# Shaping a minibinder for a SLAP domain-containing protein

Our target is a SLAP domain-containing protein from Bacillales: MQHLQFETAWDKTLSAKDRHFIQEIFLETRISASKENILFTPLWQAVNHQGALLVTVLIHNFSTRALSFNDQTLLYLENGETVAEYSFTLPQLNITGKTSMPWTFIFPATRLNQQPLFENGELVIPE

We start from this 64-residue minibinder: QNRMSASAHLHALIQELREDGYSEEAVEKLVKIAKEYAEKNGEEDEEVFQQAYDLVMEILEKEQ

A model of the two together, with the target as the first chain:
């Protein structure tokens, strides 16, 4: 059975409104429709005042093994085009088996290939 | 979706501290101040959390 968890700082600061929204998305997406072990469900995206791209997703670990990010390359795509590419090392993020967790990935402004349109955005692990 | 929830924005600010090499003690300071500012403002919003972040950065720079 898939579980929803929040990282400690998220759990301490998350508004009731945003918590309920994430819970709703979790209930809609907690059953894997594919053979993928890892899925990123989009929640929010924005560019901050420094030009960095903020991509917030619900990370689904559908496997039985813990998921962590150590020099892990992620791509943010829009309409099949790579808008941003960056490698993440996130020692605070360890997702146990069968667990979903929200997370915001920050792509530095210098790593943007083009201006985001925020249309059909997705976060992927490159193959 | 081209907007960010206030909670997600605060999480991004927390990650900025972590990625800049600040300790979890600094993260705890930001969490505390952000909660205090949200209580005083009566609502959680991106500008309020940015103000909390700016204050924490001033404090951390003085402690160097």
């Amino acid at each position: 059975m898939q579980h929803l968890q929040f990282e400690t700082a998220w759990d301490k600061t998350l508004s009731a409104k945003d918590r309920h929204f994430i819970q709703e998305i979790f209930l809609e997406t907690r059953i894997s429709a594919s053979k993928e072990n890892i899925l990123f469900t989009p929640l929010w995206q924005a560019v901050n005042h420094q030009g960095a791209l903020l991509v917030t997703v619900l990370i689904h670990n559908f496997s039985t093994r813990a998921l962590s990010f150590n020099d892990q390359t992620l791509l943010y795509l829009e309409n099949g085009e790579t808008v941003a590419e960056y490698s993440f090392t996130l020692p605070q993020l360890n997702i146990t088996g069968k667990t979903s967790m929200p997370w915001t990935f920050i792509f530095p402004a210098t790593r943007l290939n083009q201006q985001p349109l925020f249309e059909n955005g997705e976060l992927v692990i490159p193959e | 979706q081209n907007r960010m929830s206030a909670s997600a924005h605060l999480h991004a600010l927390i990650q900025e501290l972590r990625e800049d090499g600040y300790s979890e003690e600094a993260v705890e300071k930001l969490v505390k101040i952000a909660k205090e500012y949200a209580e005083k403002n009566g609502e959680e919003d991106e500008e309020v959390f940015q103000q909390a972040y700016d204050l924490v950065m001033e404090i951390l720079e003085k402690e160097q």

Every structure and binding outcome here comes from computation, with nothing measured.

Consider the site. The binder has three helices, and the first lies against target Trp10, Thr13, Trp44 and Trp103, with polar contacts to target Asp18, Asn48 and Glu7. The loop before it meets the target strand from Trp44 to Ala46, while helix 2 reaches target Lys12. We compare each mutant with the baseline, the best design so far.

## 1. S7E/E24D/K35Y

Binder Ser7 hydrogen-bonds to target Ser15 and Asp18, Glu24 grazes target Gln92, and Lys35 bonds to the backbone of target Lys12. Under this mutant, interaction is predicted to be strongly disfavored. No reliable pose emerges. Glutamate beside target Asp18 may bring crowding and repulsion, though the other changes could contribute.

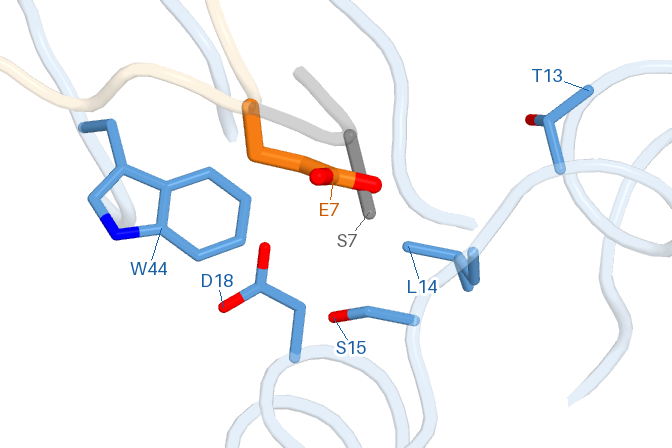
S7E near target Ser15 and Asp18, with the old side chain gray, the new one orange and target residues blue. These views use one predicted model apiece and draw its polar contacts as dashes; some don't hold up in repeat predictions, and the text doesn't count them.

## 2. E44S

Binder Glu44, in a loop, rests on target Ser15. We evaluate serine there, and the computed call is unfavorable. Ser44 finds no lasting partner, and hydrogen bonds to target Asn48 and Lys12 disappear, although other contacts form. Perhaps the longer side chain helps seat the binder.

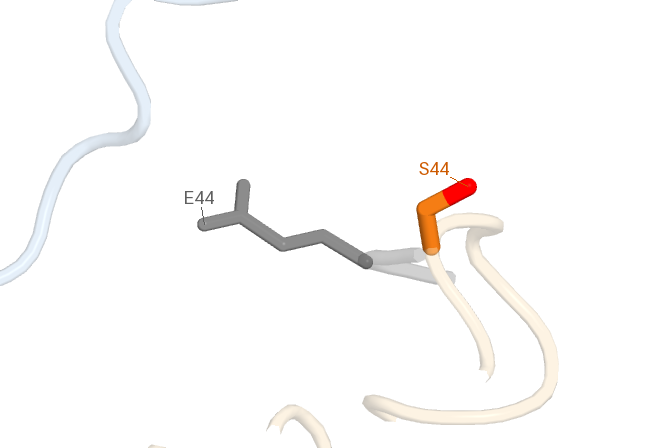
E44S, with the old binder laid onto the new pose and no target residue close enough to draw.

## 3. A6G/I14V/V31K

Binder Ala6 brushes target Asp18, Ile14 sits on target Ala9, and Val31 meets target Lys12 and Thr13. After these changes, the binder is expected to bind far more loosely. It cannot be placed with confidence. Glycine may loosen helix 1, valine offers less packing surface, and lysine could repel target Lys12.

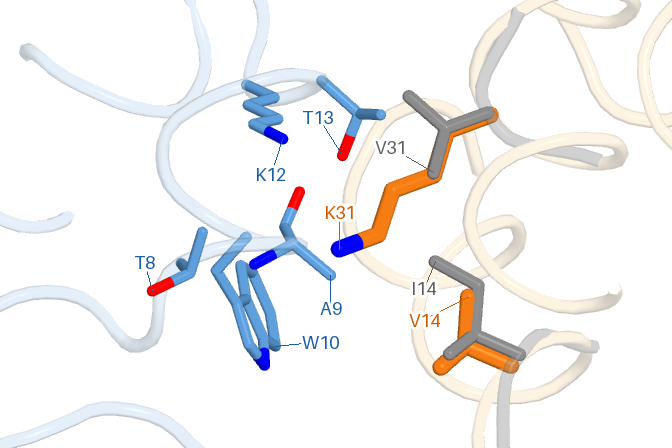
V31K and I14V laid onto the earlier pose, near target Ala9, Lys12 and Thr13.

## 4. E63Q

Binder Glu63, at the end of helix 3, has no persistent target contact. Predicted affinity following E63Q turns out higher, so this becomes the baseline. Gln63 has no partner either. Elsewhere, binder Ser7 gains a backbone hydrogen bond to target Trp10, while packing on target Trp44 diminishes. The contacts do not explain how this distant change helps.

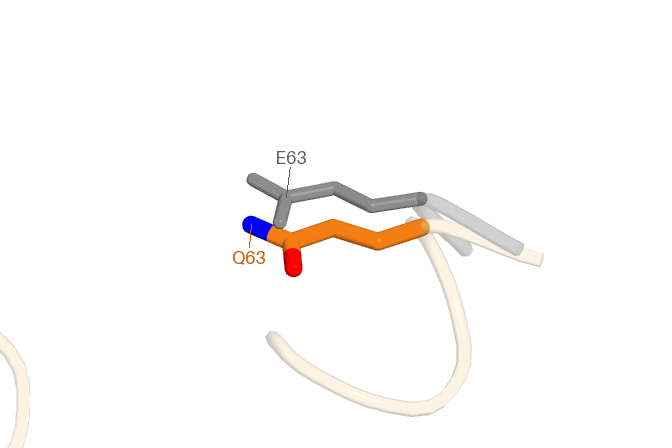
E63Q, with the old binder laid onto the new pose and no target residue nearby.

## 5. R3E/L10A/E44D

Binder Arg3 skims target Trp44, Leu10 skims target Thr13, and Glu44 now forms a salt bridge with target Lys17. Under this mutant, modelled interaction is heavily disfavored. None of the replacements holds a contact. Aspartate keeps the charge at position 44, but may be too short for the bridge.

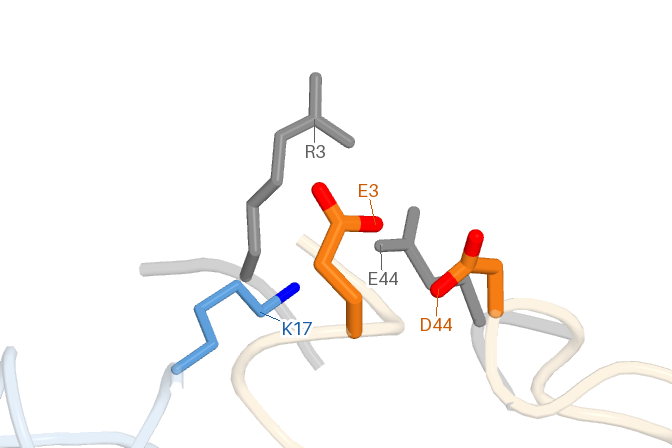
R3E and E44D with target Lys17, the old binder laid onto the new pose.

## 6. M4A/H11F/E44D

Binder His11 lies against target Trp10 and Trp103 and hydrogen-bonds to target Thr104. Binder Met4 grazes target Trp44 and Gln45, and Glu44 pairs with target Lys17. The computed call on this mutant is very unfavorable.

The pose moves, with Phe11 against target Trp10, Thr13, Leu14 and Trp44. Ala4 gains a backbone bond to target Trp44, but the bonds to target Thr104 and the salt bridge vanish. Those losses may outweigh the new packing.

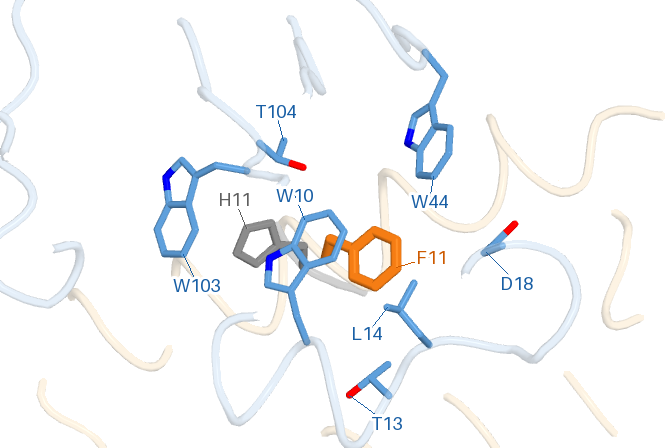
H11F among target Trp10, Thr13, Trp44, Trp103 and Thr104.

## 7. F49Y

Binder Phe49, in helix 3, makes no sustained contact with the target. After F49Y, the binder is predicted to bind much more loosely. Tyr49 also stays clear, yet binder Ser7 and Ile14 lose contacts with target Trp10. The added hydroxyl might disturb the binder's own packing, but the contacts cannot settle this.

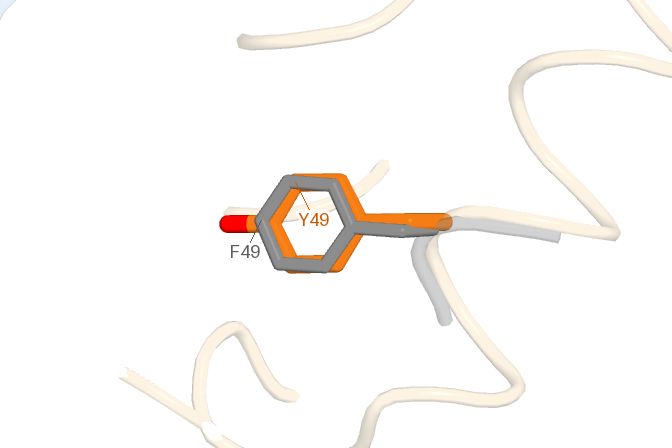
F49Y, with no target residue close enough to draw.

## 8. M4L/H11I/V31I

Binder Met4 lightly touches the target strand, His11 bonds to target Thr104, and Val31 brushes target Thr13. Computed affinity following these changes turns out lower. Leu4 packs along the strand and on target Leu54, while Ile11 meets target Trp10, Thr13 and Leu14 in a shifted pose. Ile31 finds no partner. Here the added packing apparently fails to repay histidine's lost hydrogen bonds.

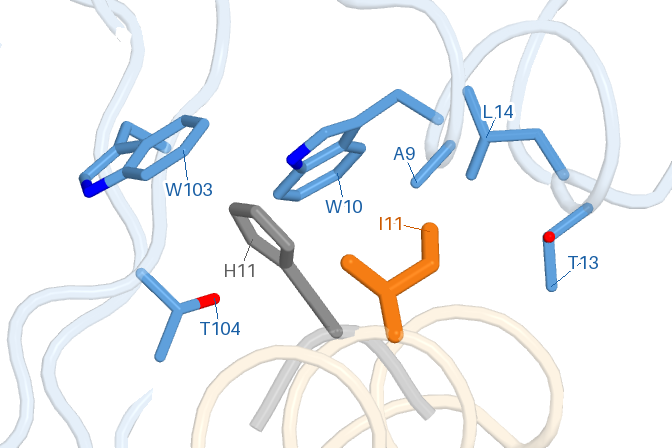
H11I beside target Trp10, Thr13, Leu14 and Thr104.

## 9. Q1N/M4L/D54E

Binder Gln1 has no steady partner, Met4 only grazes the target strand, and Asp54 just reaches target His49. Under this mutant, interaction is predicted to be favored, and all three changes enter the baseline.

Leu4 lies on target Trp44, Gln45, Ala46 and Leu54, Asn1 makes glancing contacts nearby, and Glu54 makes none. Branched leucine filling a largely nonpolar patch is a plausible cause, though we have not isolated it.

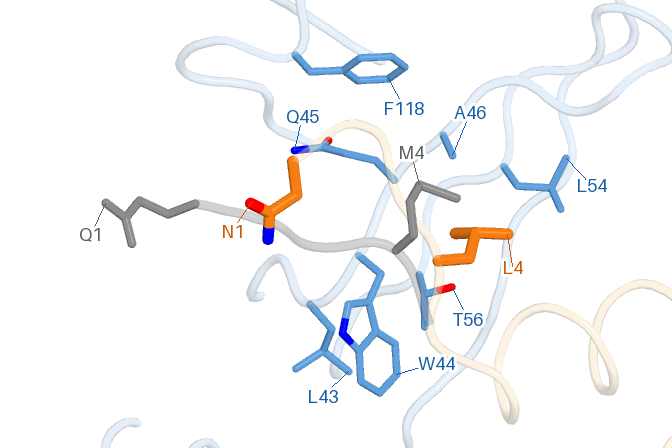
M4L and Q1N near target Trp44, Gln45, Ala46, Leu54 and Phe118.

## 10. Q15A/V31I/N41H

Binder Gln15 lies on target Trp103 and Ile106 and bonds to the backbone of target Thr104. Binder Val31 touches target Thr13, while Asn41 has no target partner. We evaluate the mutant, and the predicted call is strongly unfavorable.

Ala15 retains only target Ile106, and His11 slips off target Trp103, although Ile31 adds target Ala9. Losing glutamine's reach and polar tip probably matters.

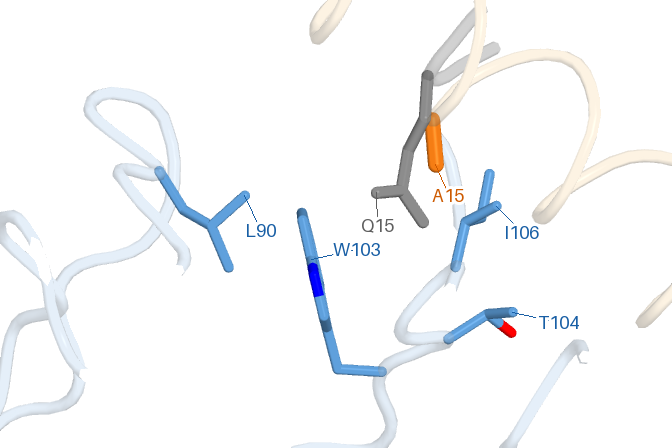
Q15A beside target Trp103, Thr104 and Ile106.

## 11. A8D/E24R/E47N

Binder Ala8 sits just within reach of target Trp10, Trp44, Thr56 and Thr104. Binder Glu24 grazes target Ala9 and Gln92, and Glu47 hydrogen-bonds to target His49. After these changes, we expect far looser binding. No dependable pose appears. Burying aspartate's charge between tryptophans could be costly, as could disturbing the bond to target His49.

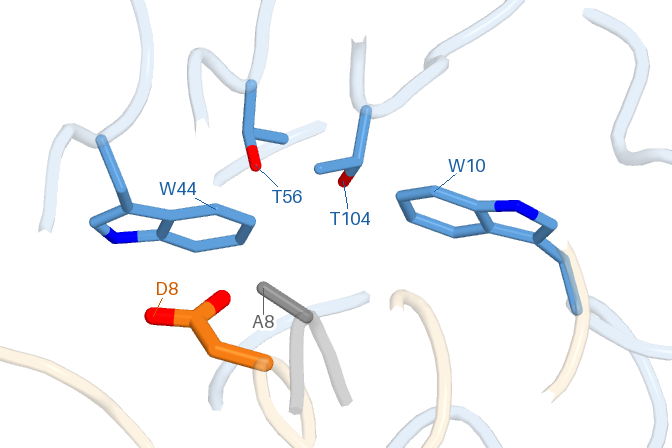
A8D among target Trp10, Trp44, Thr56 and Thr104.

## 12. H11I/E19F/V31I

Binder His11 holds target Trp10, Trp103 and Thr104, Glu19 has no lasting contact, and Val31 rests on target Thr13. Predicted affinity following these changes turns out higher, and we carry all three forward.

The pose shifts. Ile11 covers target Trp10 and Thr13, Ile31 meets target Ala9, and Phe19 reaches a hydrophobic patch of target Tyr86, Ile106 and Pro108. Recall that both isoleucines appear in mutant 8, which loses ground. Their value may depend on context, with the new aromatic contact supporting the repositioned helix.

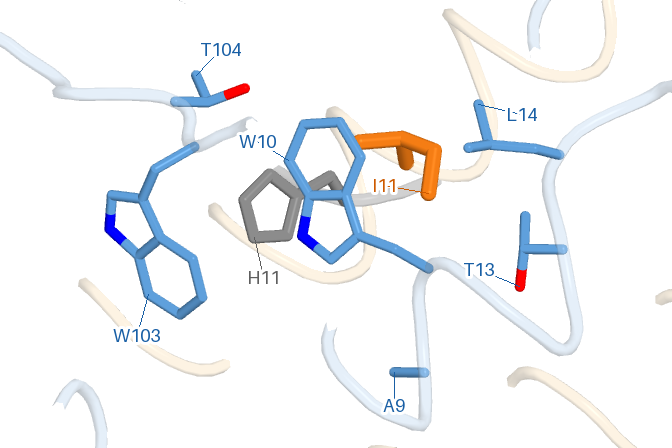
H11I near target Ala9, Trp10, Thr13 and Trp103.

## 13. Q15P/R18K/K35L

Binder Gln15 now lies against target Trp10, Trp103 and Thr104. Binder Arg18 forms a salt bridge with target Glu7, and Lys35 bonds to the backbone of target Lys12. Under this mutant, computed interaction is sharply disfavored.

In an altered pose, Pro15 merely brushes target Gln92, Lys18 loses the bridge, and Leu35 rests on target Thr13. Proline lacks a backbone hydrogen-bond donor and probably distorts helix 1.

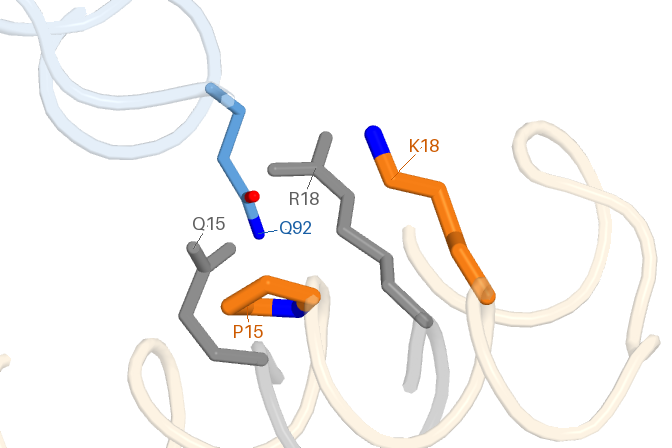
Q15P and R18K with target Gln92, the old binder laid onto the new pose.

## 14. L4M/I11H/I31V

Binder Leu4 covers target Trp44 and Ala46, Ile11 meets target Trp10 and Thr13, and Ile31 touches target Ala9. We evaluate restoring their starting residues, and the modelled call is very unfavorable.

His11 regains its bonds to target Thr104 and Val31 meets target Lys12 and Thr13, but the pose moves and Met4 scarcely reaches the strand. Phe19 is still present, so it appears to need at least some of this aliphatic trio.

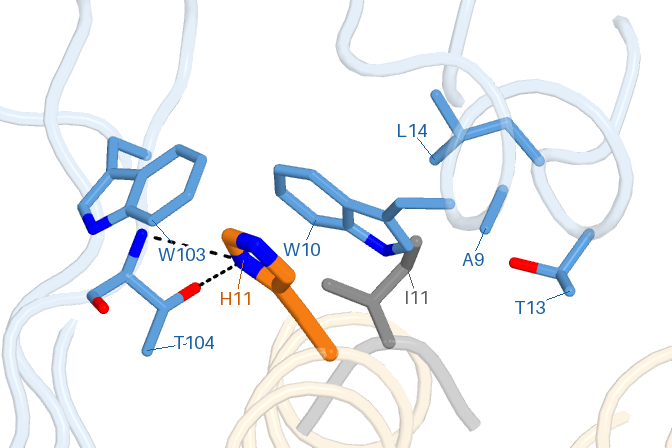
I11H among target Trp10, Thr13, Trp103 and Thr104.

## 15. S7D/I14L/E16D

Binder Ser7 hydrogen-bonds to target Ser15 and Asp18, Ile14 sits on target Ala9 and Thr13, and Glu16 bonds to target Asn48. After these changes, predicted binding is much looser. No trustworthy pose is found. As in mutant 1, we suspect an acid facing target Asp18, but again it comes with other changes.

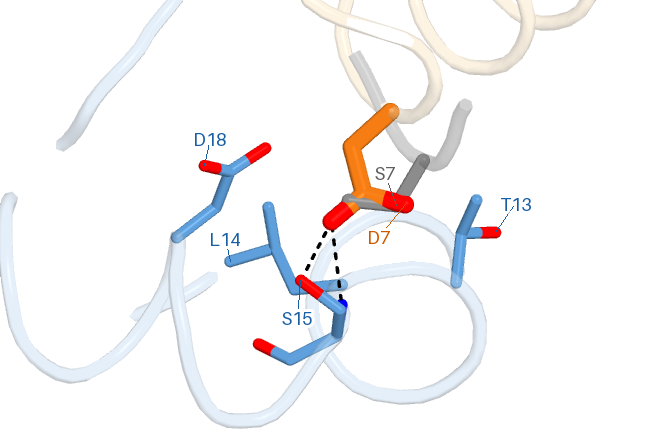
S7D beside target Leu14, Ser15 and Asp18.

## 16. L4R/S7R/F19W

Binder Leu4 lies on target Trp44 and Ala46, Ser7 bonds to target Ser15 and Asp18, and Phe19 occupies the patch around target Tyr86. Computed affinity following these changes turns out far lower.

Arg4 keeps only target Trp44, and Arg7 bonds to the backbone of target Thr13 without pairing with target Asp18. Trp19 adds target Phe88, yet cannot rescue the mutant. With both charges faring poorly at position 7, small size and hydrogen-bond geometry seem to matter there.

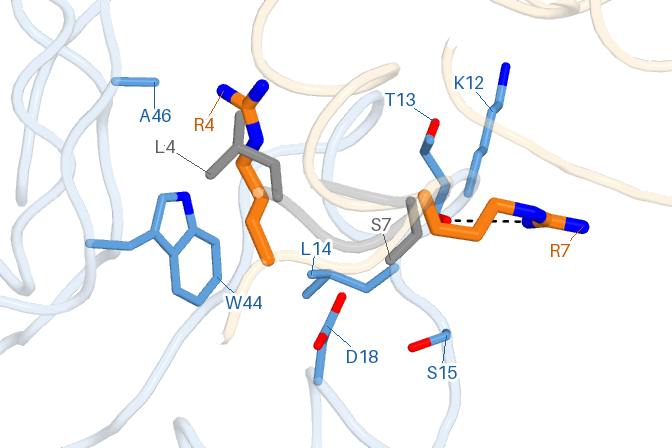
S7R and L4R near target Thr13, Ser15, Asp18, Trp44 and Ala46.

## 17. Q15D/F19M/E28D

Binder Gln15 contacts target Trp10, Trp103 and Thr104, Phe19 covers target Tyr86, Ile106 and Pro108, and Glu28 pairs with target Lys12. Under this mutant, interaction is expected to be disfavored. Asp28 preserves the salt bridge, but Asp15 and Met19 each touch only target Ile106. Lost packing on the target's aromatic residues is the likely cost.

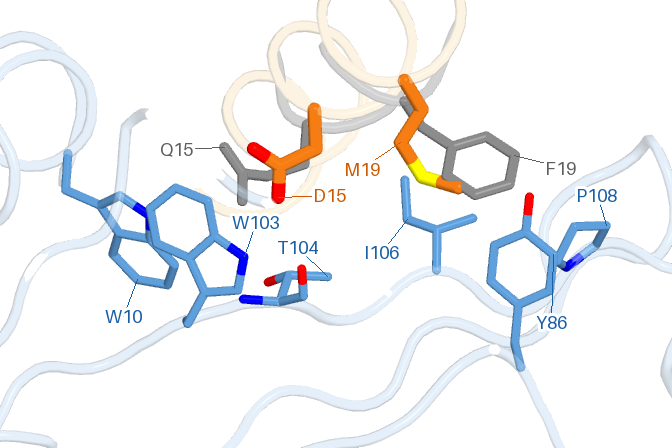
Q15D and F19M among target Trp10, Tyr86, Trp103, Ile106 and Pro108.

## What this target wants

Our best design is mutant 12: NNRLSASAHLIALIQELRFDGYSEEAVEKLIKIAKEYAEKNGEEDEEVFQQAYELVMEILEKQQ

It carries Q1N/M4L/H11I/E19F/V31I/D54E/E63Q and is predicted to bind far better than the start, with a confidently modelled interface.

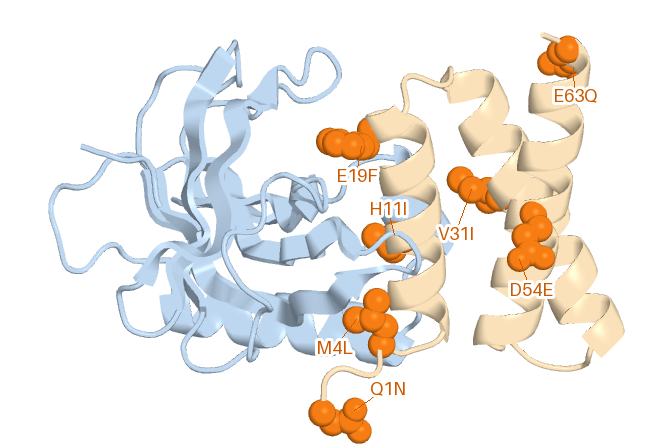
The final complex, target pale blue and binder pale orange, with side chains that differ from the start as orange spheres.

The predictions favor an interface carried by helix 1, though most changes come in groups, so individual roles remain inferences. Nonpolar binder residues appear to work together: Leu4 on target Trp44 and Ala46; Ile11, Ile14 and Ile31 across target Ala9, Trp10 and Thr13; and aromatic Phe19 on target Tyr86, Ile106 and Pro108.

Around these, they favor a small hydrogen-bonding serine at binder position 7, facing target Ser15 and Asp18, and a long, neutral glutamine at 15, reaching target Trp10 and Trp103. Binder Glu16 and Lys35 add hydrogen bonds, while Arg18 and Glu28 complement the charges of target Glu7 and Lys12. Away from the interface, binder Phe49 and Gln63 are preferred, for reasons the contacts leave open.

Finally, the predictions argue against charges at binder positions 4, 7 and 8, glycine or proline within helix 1, and shorter side chains at 15 and 44.